Mutating a minibinder against a Symbiodiniaceae protein-tyrosine-phosphatase

The target was a protein-tyrosine-phosphatase from Symbiodiniaceae, possibly a single domain of it.

Target sequence: MGSFPSHLPASNQLSPDEEKNYLSKVYSQLRQADWQHRPAPQPALLCDWGLYVGGLNEASDAALMQDLDIRAIVNTASSMCIYTPRGAVPPSEMRLLHIDADDSDYPLLEKHFEAFEHFVSEAKANGWKTLVHCQAGMNRSTGLCVAYLIHSEHLRLMEAIHLVVERRGLVLTNPSFVKQLVRLAHKEHLLD

Starting minibinder: MTEEEIRAEGRRMAEELVEKFKDVENPDEHFLRGANVIVASGVSNELFRAAKQFLKQLVDEAS

In silico complex, binder last:
Amino acid sequence: MGSFPSHLPASNQLSPDEEKNYLSKVYSQLRQADWQHRPAPQPALLCDWGLYVGGLNEASDAALMQDLDIRAIVNTASSMCIYTPRGAVPPSEMRLLHIDADDSDYPLLEKHFEAFEHFVSEAKANGWKTLVHCQAGMNRSTGLCVAYLIHSEHLRLMEAIHLVVERRGLVLTNPSFVKQLVRLAHKEHLLD
Amino acid sequence: MTEEEIRAEGRRMAEELVEKFKDVENPDEHFLRGANVIVASGVSNELFRAAKQFLKQLVDEAS
């Protein structure tokens, strides 16, 4: 059963040309990242309440996780990034969400954003500083974090993109994830 | 690998990636798709930086 009547509501459709224009804006911003190194400090703080994004190197650094008082971890590459989570509390008390996402043409938001958003919003409500990571801290983890910034923190698309590039550097090199974020921002009325 | 060998291999990787994604119209997307392959390859930091630098240069020249 199609959801499209013979005429489409103009306000709820993103035309192919509009989508291409927003994709180009995002790609241009992503390319401005520092090519030689990630900014300091890492992992990247994205929300003042304590949402961090990083890679396996940060996630597996027990001293760093303890220094940042990390109480919750989202491992977005759970089948490939296997390690013992460390943080503010013993491993058995750490709050963990395991997501087995691919860094490919993969429906990241459709498959995982609902569970991700619930977990991170619960962490925020409890005051738990949270690390979201994958292997490189570049695509799967940042894709979900940017989606959270748009949906739950109400940042406009380009504000969220600017923030994550400023704090993490080169990110979102997966064009499928960029497209999903543009479409999410449109749905949320946060493209501009 | 020596510094010279790293630069040569970085350039070779970048040339291969520029050709692989030559049909991508947007040059920023072209660059980012090449960068994504370099990240996925797991090469050393030194080779990674060299490959990314040459990729940027070659994509800009091809546009």

All structures and binding effects described here were computed, and experiments would be needed to confirm them.

The first step mutated binder asparagine 36 to isoleucine, and the predicted effect was negative. From helix 2, Asn36 had hydrogen-bonded to target Asn139 and Thr173. An isoleucine side chain cannot make such bonds, which may be why the variant could not be placed reliably. The starting design remained the incumbent.

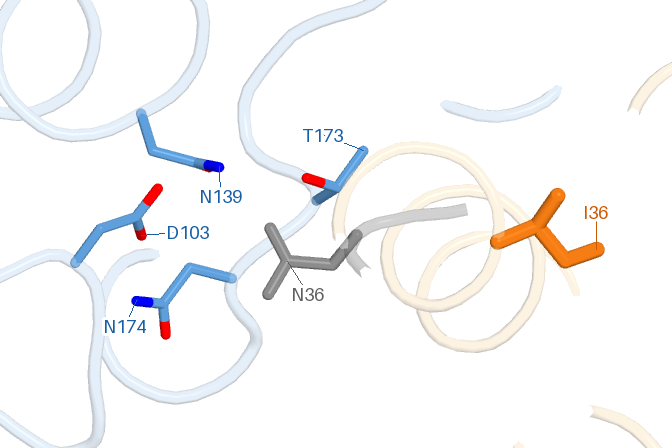
Asparagine 36 to isoleucine, overlaid on the earlier pose, with the old side chain gray, the new one orange, and target Asp103, Asn139, Thr173 and Asn174 blue. These views use one predicted model apiece and draw its polar contacts as dashes; only those that persist from model to model count as bonds in the text.

Methionine 13 to isoleucine, in binder helix 1, was predicted to be tolerated. Neither side chain made lasting contact with the target. Elsewhere, binder Phe48 met target Trp35, while hydrogen bonds to target Asn139 and the Trp35 backbone disappeared. With no net gain, the mutation was dropped.

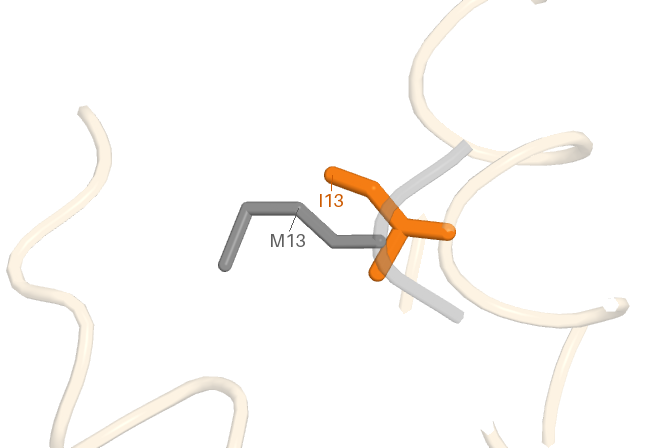
Methionine 13 to isoleucine, with no target residue near enough to draw.

The next step combined glutamate 25 to aspartate, alanine 35 to glutamate, valine 59 to threonine and aspartate 60 to asparagine. By the model, this variant was far less likely to bind, and its position was uncertain. Binder Glu25 and Asp60 had formed salt bridges with target Lys20 and Arg31, respectively. Disturbing those, or putting a charge near target Leu170, could have been responsible, but no mutation was isolated.

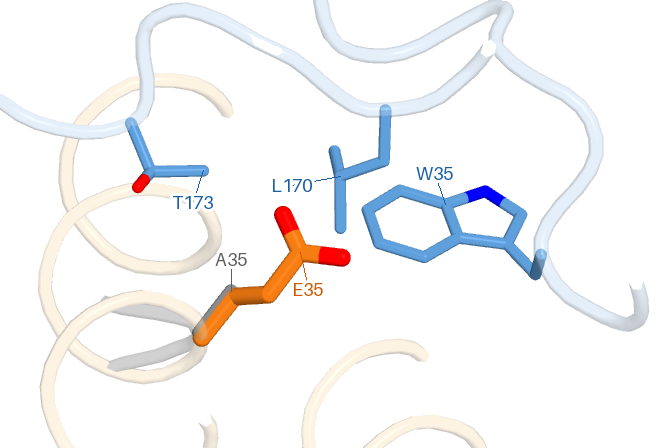
Alanine 35 to glutamate, overlaid on the earlier pose, with target Trp35, Leu170 and Thr173.

Glutamate 29 to aspartate with arginine 33 to histidine was predicted to be severely damaging. In binder helix 2, Glu29 had rested against target Tyr27 and Arg33 against target Pro175. The variant had no dependable placement, perhaps because the shorter side chains could not reach those rings.

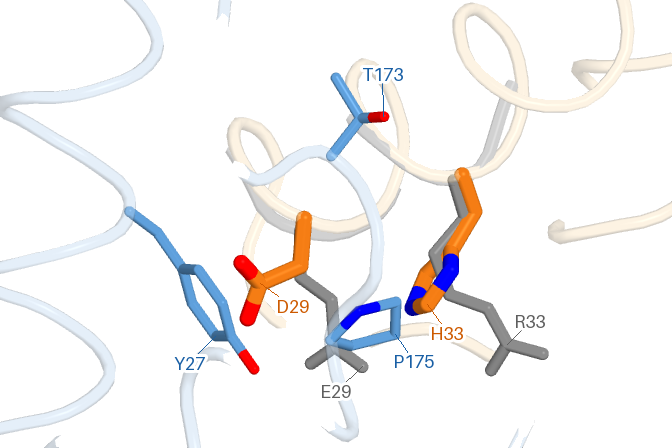
Arginine 33 to histidine and glutamate 29 to aspartate, overlaid on the earlier pose, with target Tyr27, Thr173 and Pro175.

For asparagine 45 to glutamate with lysine 52 to alanine, both in binder helix 3, the predicted effect was strongly positive. Position 45, previously without a steady partner, gained a salt bridge to target Arg38. Ala52 stayed against target Trp35 but gave up the lysine's hydrogen bond to that residue's backbone and its contact with target Leu170. Binder Phe48 now met Leu170 and binder Gln53 met Trp35, although the bond to target Asn139 was lost. The new charge pair, a closer fit allowed by alanine, or both may have helped. This design became the incumbent.

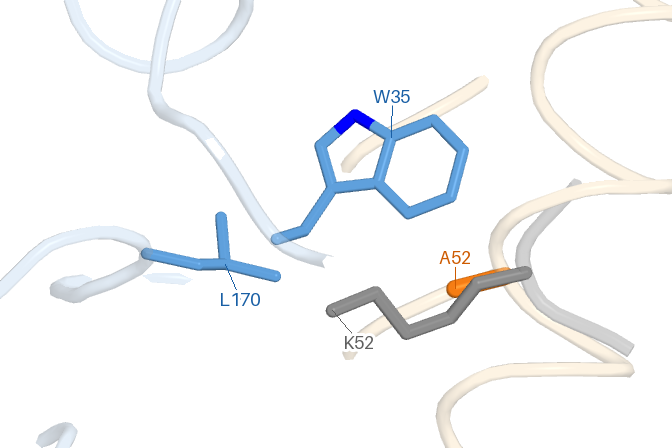
Lysine 52 to alanine, with target Trp35 and Leu170.

Leucine 32 to phenylalanine made the binder much less likely to bind, by the model. Leu32, on helix 2, had nestled against target Tyr27 and Leu30. Phenylalanine is also hydrophobic, so the loss of a reliable placement suggested that its rigid ring was too bulky for the site.

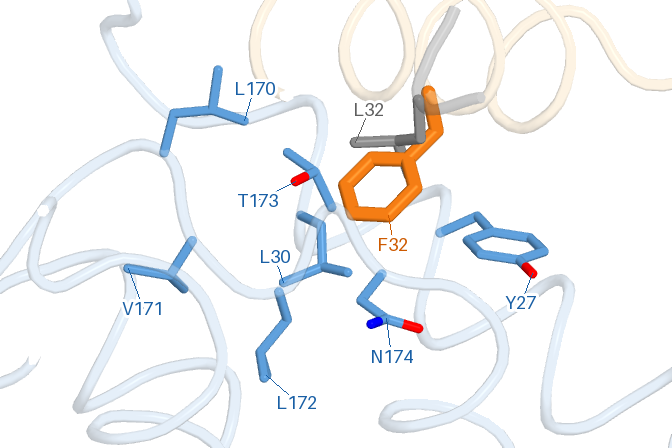
Leucine 32 to phenylalanine, with target residues including Tyr27, Leu30, Leu170 and Thr173.

Glutamate 29 to lysine with phenylalanine 31 to tyrosine was predicted to be damaging. On binder helix 2, Lys29 kept target Tyr27 and also reached Pro175, while Tyr31 kept target Arg31 and Trp35 and added a hydrogen bond to the latter. Binder Lys56 lost touch with Trp35, but the contacts did not clearly explain the decline.

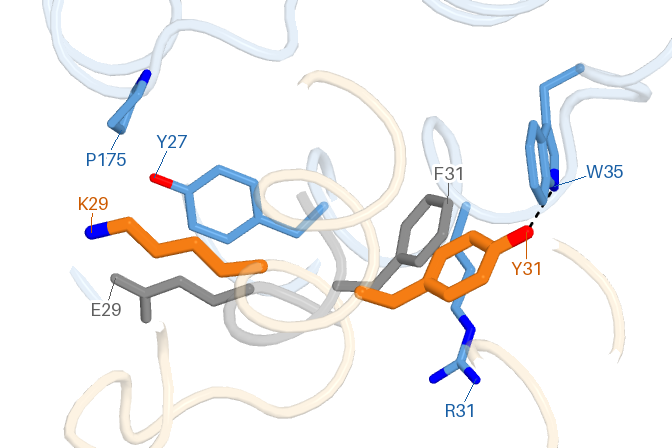
Phenylalanine 31 to tyrosine and glutamate 29 to lysine, with target Tyr27, Arg31, Trp35 and Pro175.

Leucine 32 to asparagine came together with glutamate 45 to aspartate, glutamine 53 to histidine and lysine 56 to leucine. The predicted effect was strongly negative, and no convincing complex emerged. A polar amide facing target Tyr27 and Leu30 was a plausible cause, but the other mutations altered the binder's partners for target Arg38 and Trp35, so the blame could not be assigned.

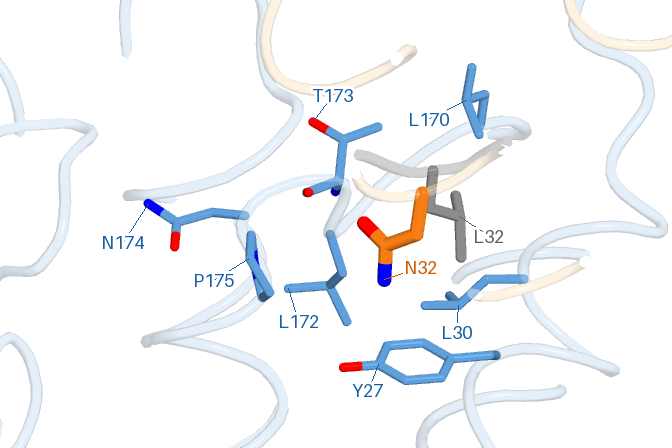
Leucine 32 to asparagine, overlaid on the earlier pose, with target residues including Tyr27, Leu30 and Thr173.

On its own, arginine 33 to tryptophan was predicted to be highly damaging. The tryptophan lay against target Pro175 as the arginine had, and binder Asn36 gained a contact with target Asn174. These contacts did not account for the result, though the arginine's charge or flexibility may have mattered.

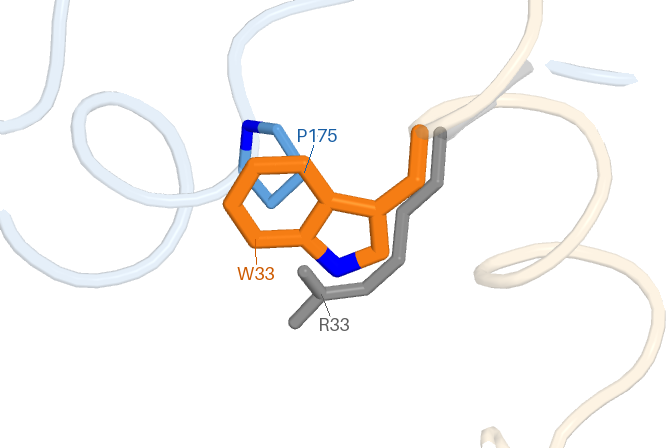
Arginine 33 to tryptophan, with target Pro175.

A step in binder helix 3 took phenylalanine 48 to tyrosine, glutamine 53 to lysine, lysine 56 to asparagine and valine 59 to isoleucine, and was predicted to be advantageous. Tyr48 exchanged contact with target Leu170 for a hydrogen bond to the backbone of target Trp35. Lys56 had held a positive charge close to target Arg31, whereas Asn56 hydrogen-bonded to that arginine and still touched Trp35. Binder Lys53 stayed against Trp35, Ile59 only grazed Arg31, and Asn36 regained its bond to target Asn139. Relief of charge repulsion may have contributed, but the mutations were tested only as a set, and all passed into the new incumbent.

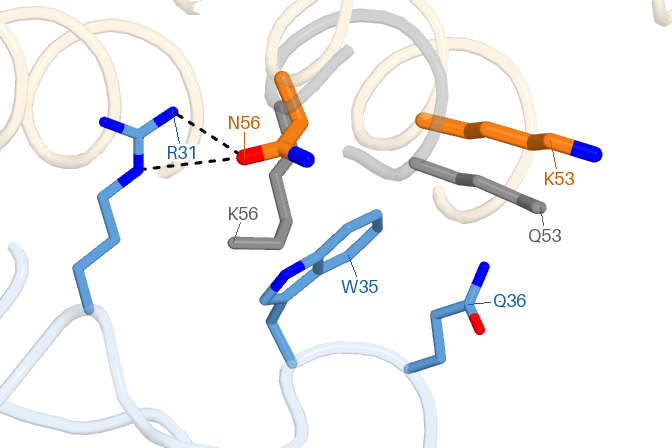
Lysine 56 to asparagine and glutamine 53 to lysine, with target Arg31, Trp35 and Gln36.

Asparagine 26 to aspartate, in the loop before binder helix 2, had a negative predicted effect. Both residues hydrogen-bonded to target Ser24. Farther away, binder Tyr48 lost its bond to target Trp35, while binder Arg49 reached target Gln36 and Asn56 gained a backbone hydrogen bond with target Arg31. These mixed changes offered no clear explanation.

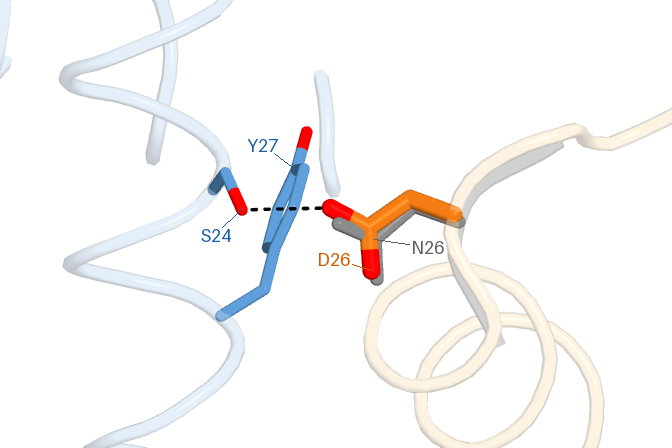
Asparagine 26 to aspartate, with target Ser24 and Tyr27.

With alanine 35 to isoleucine, in helix 2, the binder was more likely to bind, by the model. Alanine had only brushed target Leu170 and Thr173, and isoleucine sat firmly against both, probably filling spare room with hydrophobic surface. The mutation joined the incumbent.

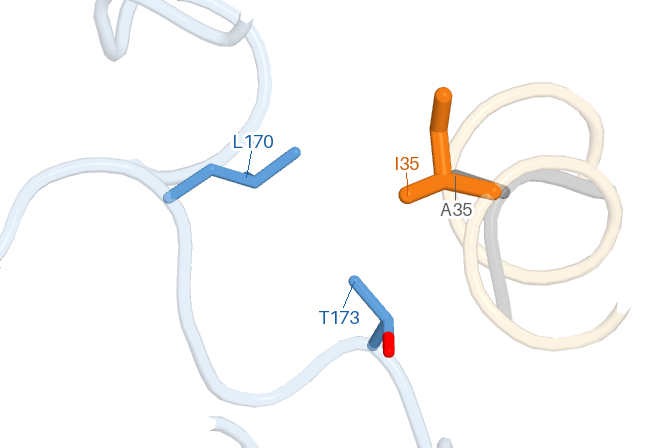
Alanine 35 to isoleucine, with target Leu170 and Thr173.

Asparagine 36 to aspartate was predicted to be tolerated. Unlike isoleucine earlier, aspartate preserved the hydrogen bonds to target Asn139 and Thr173. It also brought a negative charge near target Asp103, which may have cancelled any benefit. The binder kept Asn36.

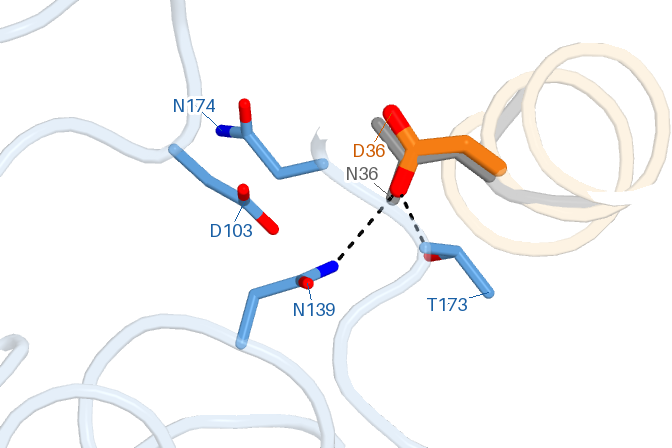
Asparagine 36 to aspartate, with target Asp103, Asn139, Thr173 and Asn174.

Returning binder lysine 53 to glutamine had an essentially neutral predicted effect. Either side chain leaned on target Trp35, suggesting that the charge here mattered little. Lys53 stayed in the incumbent.

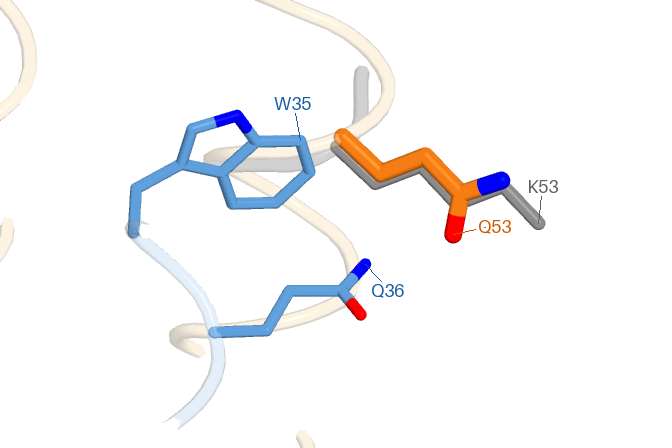
Lysine 53 to glutamine, with target Trp35 and Gln36.

Arginine 33 to valine with isoleucine 59 to tryptophan left the design less likely to bind, by the model. Binder Val33 still touched target Pro175, Trp59 found no steady partner, and the salt bridge from binder Asp28 to target Arg31 disappeared. Either mutation could have been responsible, although the result matched the earlier replacements of Arg33.

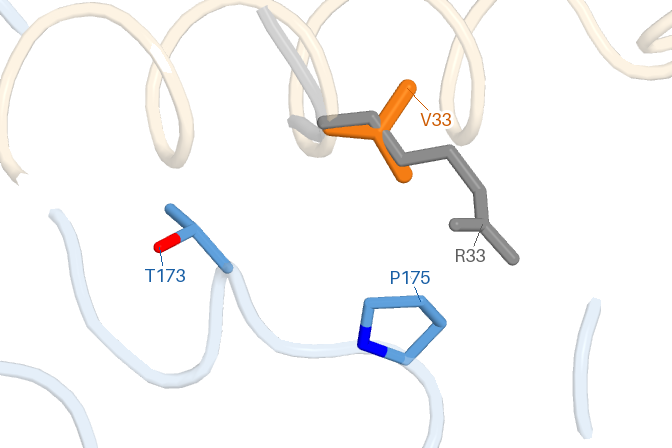
Arginine 33 to valine, with target Thr173 and Pro175.

Phenylalanine 31 to tyrosine, this time alone, was predicted to be damaging. Binder Tyr31 kept target Arg31 but lost Trp35, and binder Leu32, Ile35 and Asn56 parted from target Thr173, Leu170 and Trp35, respectively. Tyrosine had now appeared in poorer designs both with and without a hydrogen bond to Trp35, suggesting that its hydroxyl was hard to accommodate. Phe31 was retained.

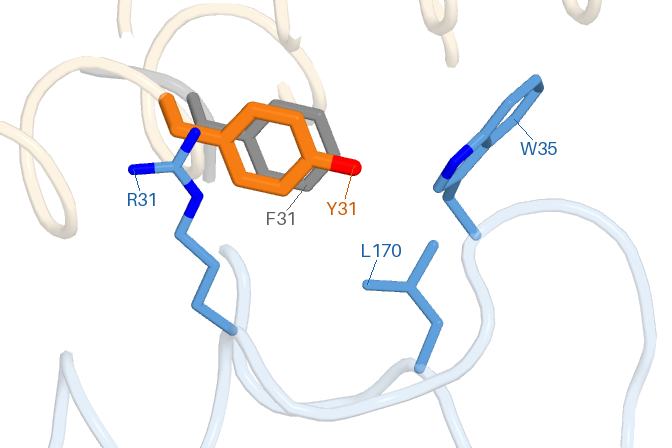
Phenylalanine 31 to tyrosine, with target Arg31, Trp35 and Leu170.

The best design overall carried Ile35, Glu45, Tyr48, Ala52, Lys53, Asn56 and Ile59. By the model it was far more likely to bind than the start, and its interface was predicted with confidence.

Final minibinder: MTEEEIRAEGRRMAEELVEKFKDVENPDEHFLRGINVIVASGVSEELYRAAAKFLNQLIDEAS

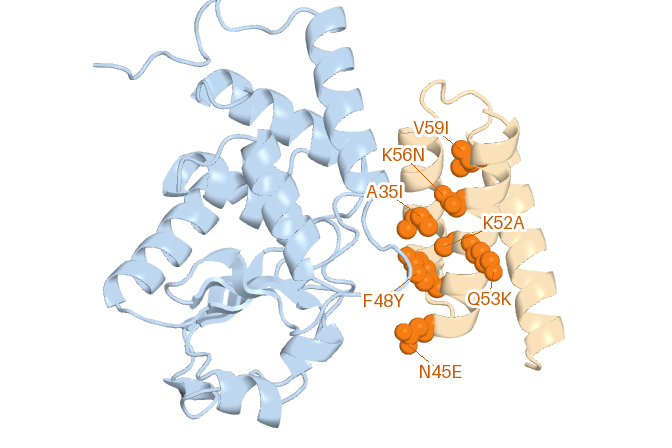
The final complex, with the target pale blue, the binder pale orange and side chains that differ from the start as orange spheres.

The predictions favored a binder whose helix 2 supplied closely fitted hydrophobic side chains: Phe31 against target Arg31 and Trp35, Leu32 against target Tyr27, Leu30 and Thr173, and Ile35 against target Leu170 and Thr173. Beside these, they favored a short hydrogen-bonding residue at position 36 and arginine at 33, over target Pro175.

On helix 3, the favored combination surrounded target Trp35 with Tyr48, a small Ala52, lysine or glutamine at 53, and a neutral Asn56. Acidic binder residues met the target's positive charges, Asp28 and Asp60 pairing with Arg31 and Glu25 with Lys20. The salt bridge from binder Glu45 was absent from the final interface, so its importance remained uncertain.

The single mutations argued against tyrosine at binder position 31, phenylalanine at 32, tryptophan at 33, isoleucine at 36 and aspartate at 26. More tentatively, the combined steps argued against a polar residue at 32, a charge at 35 and a positive side chain beside target Arg31.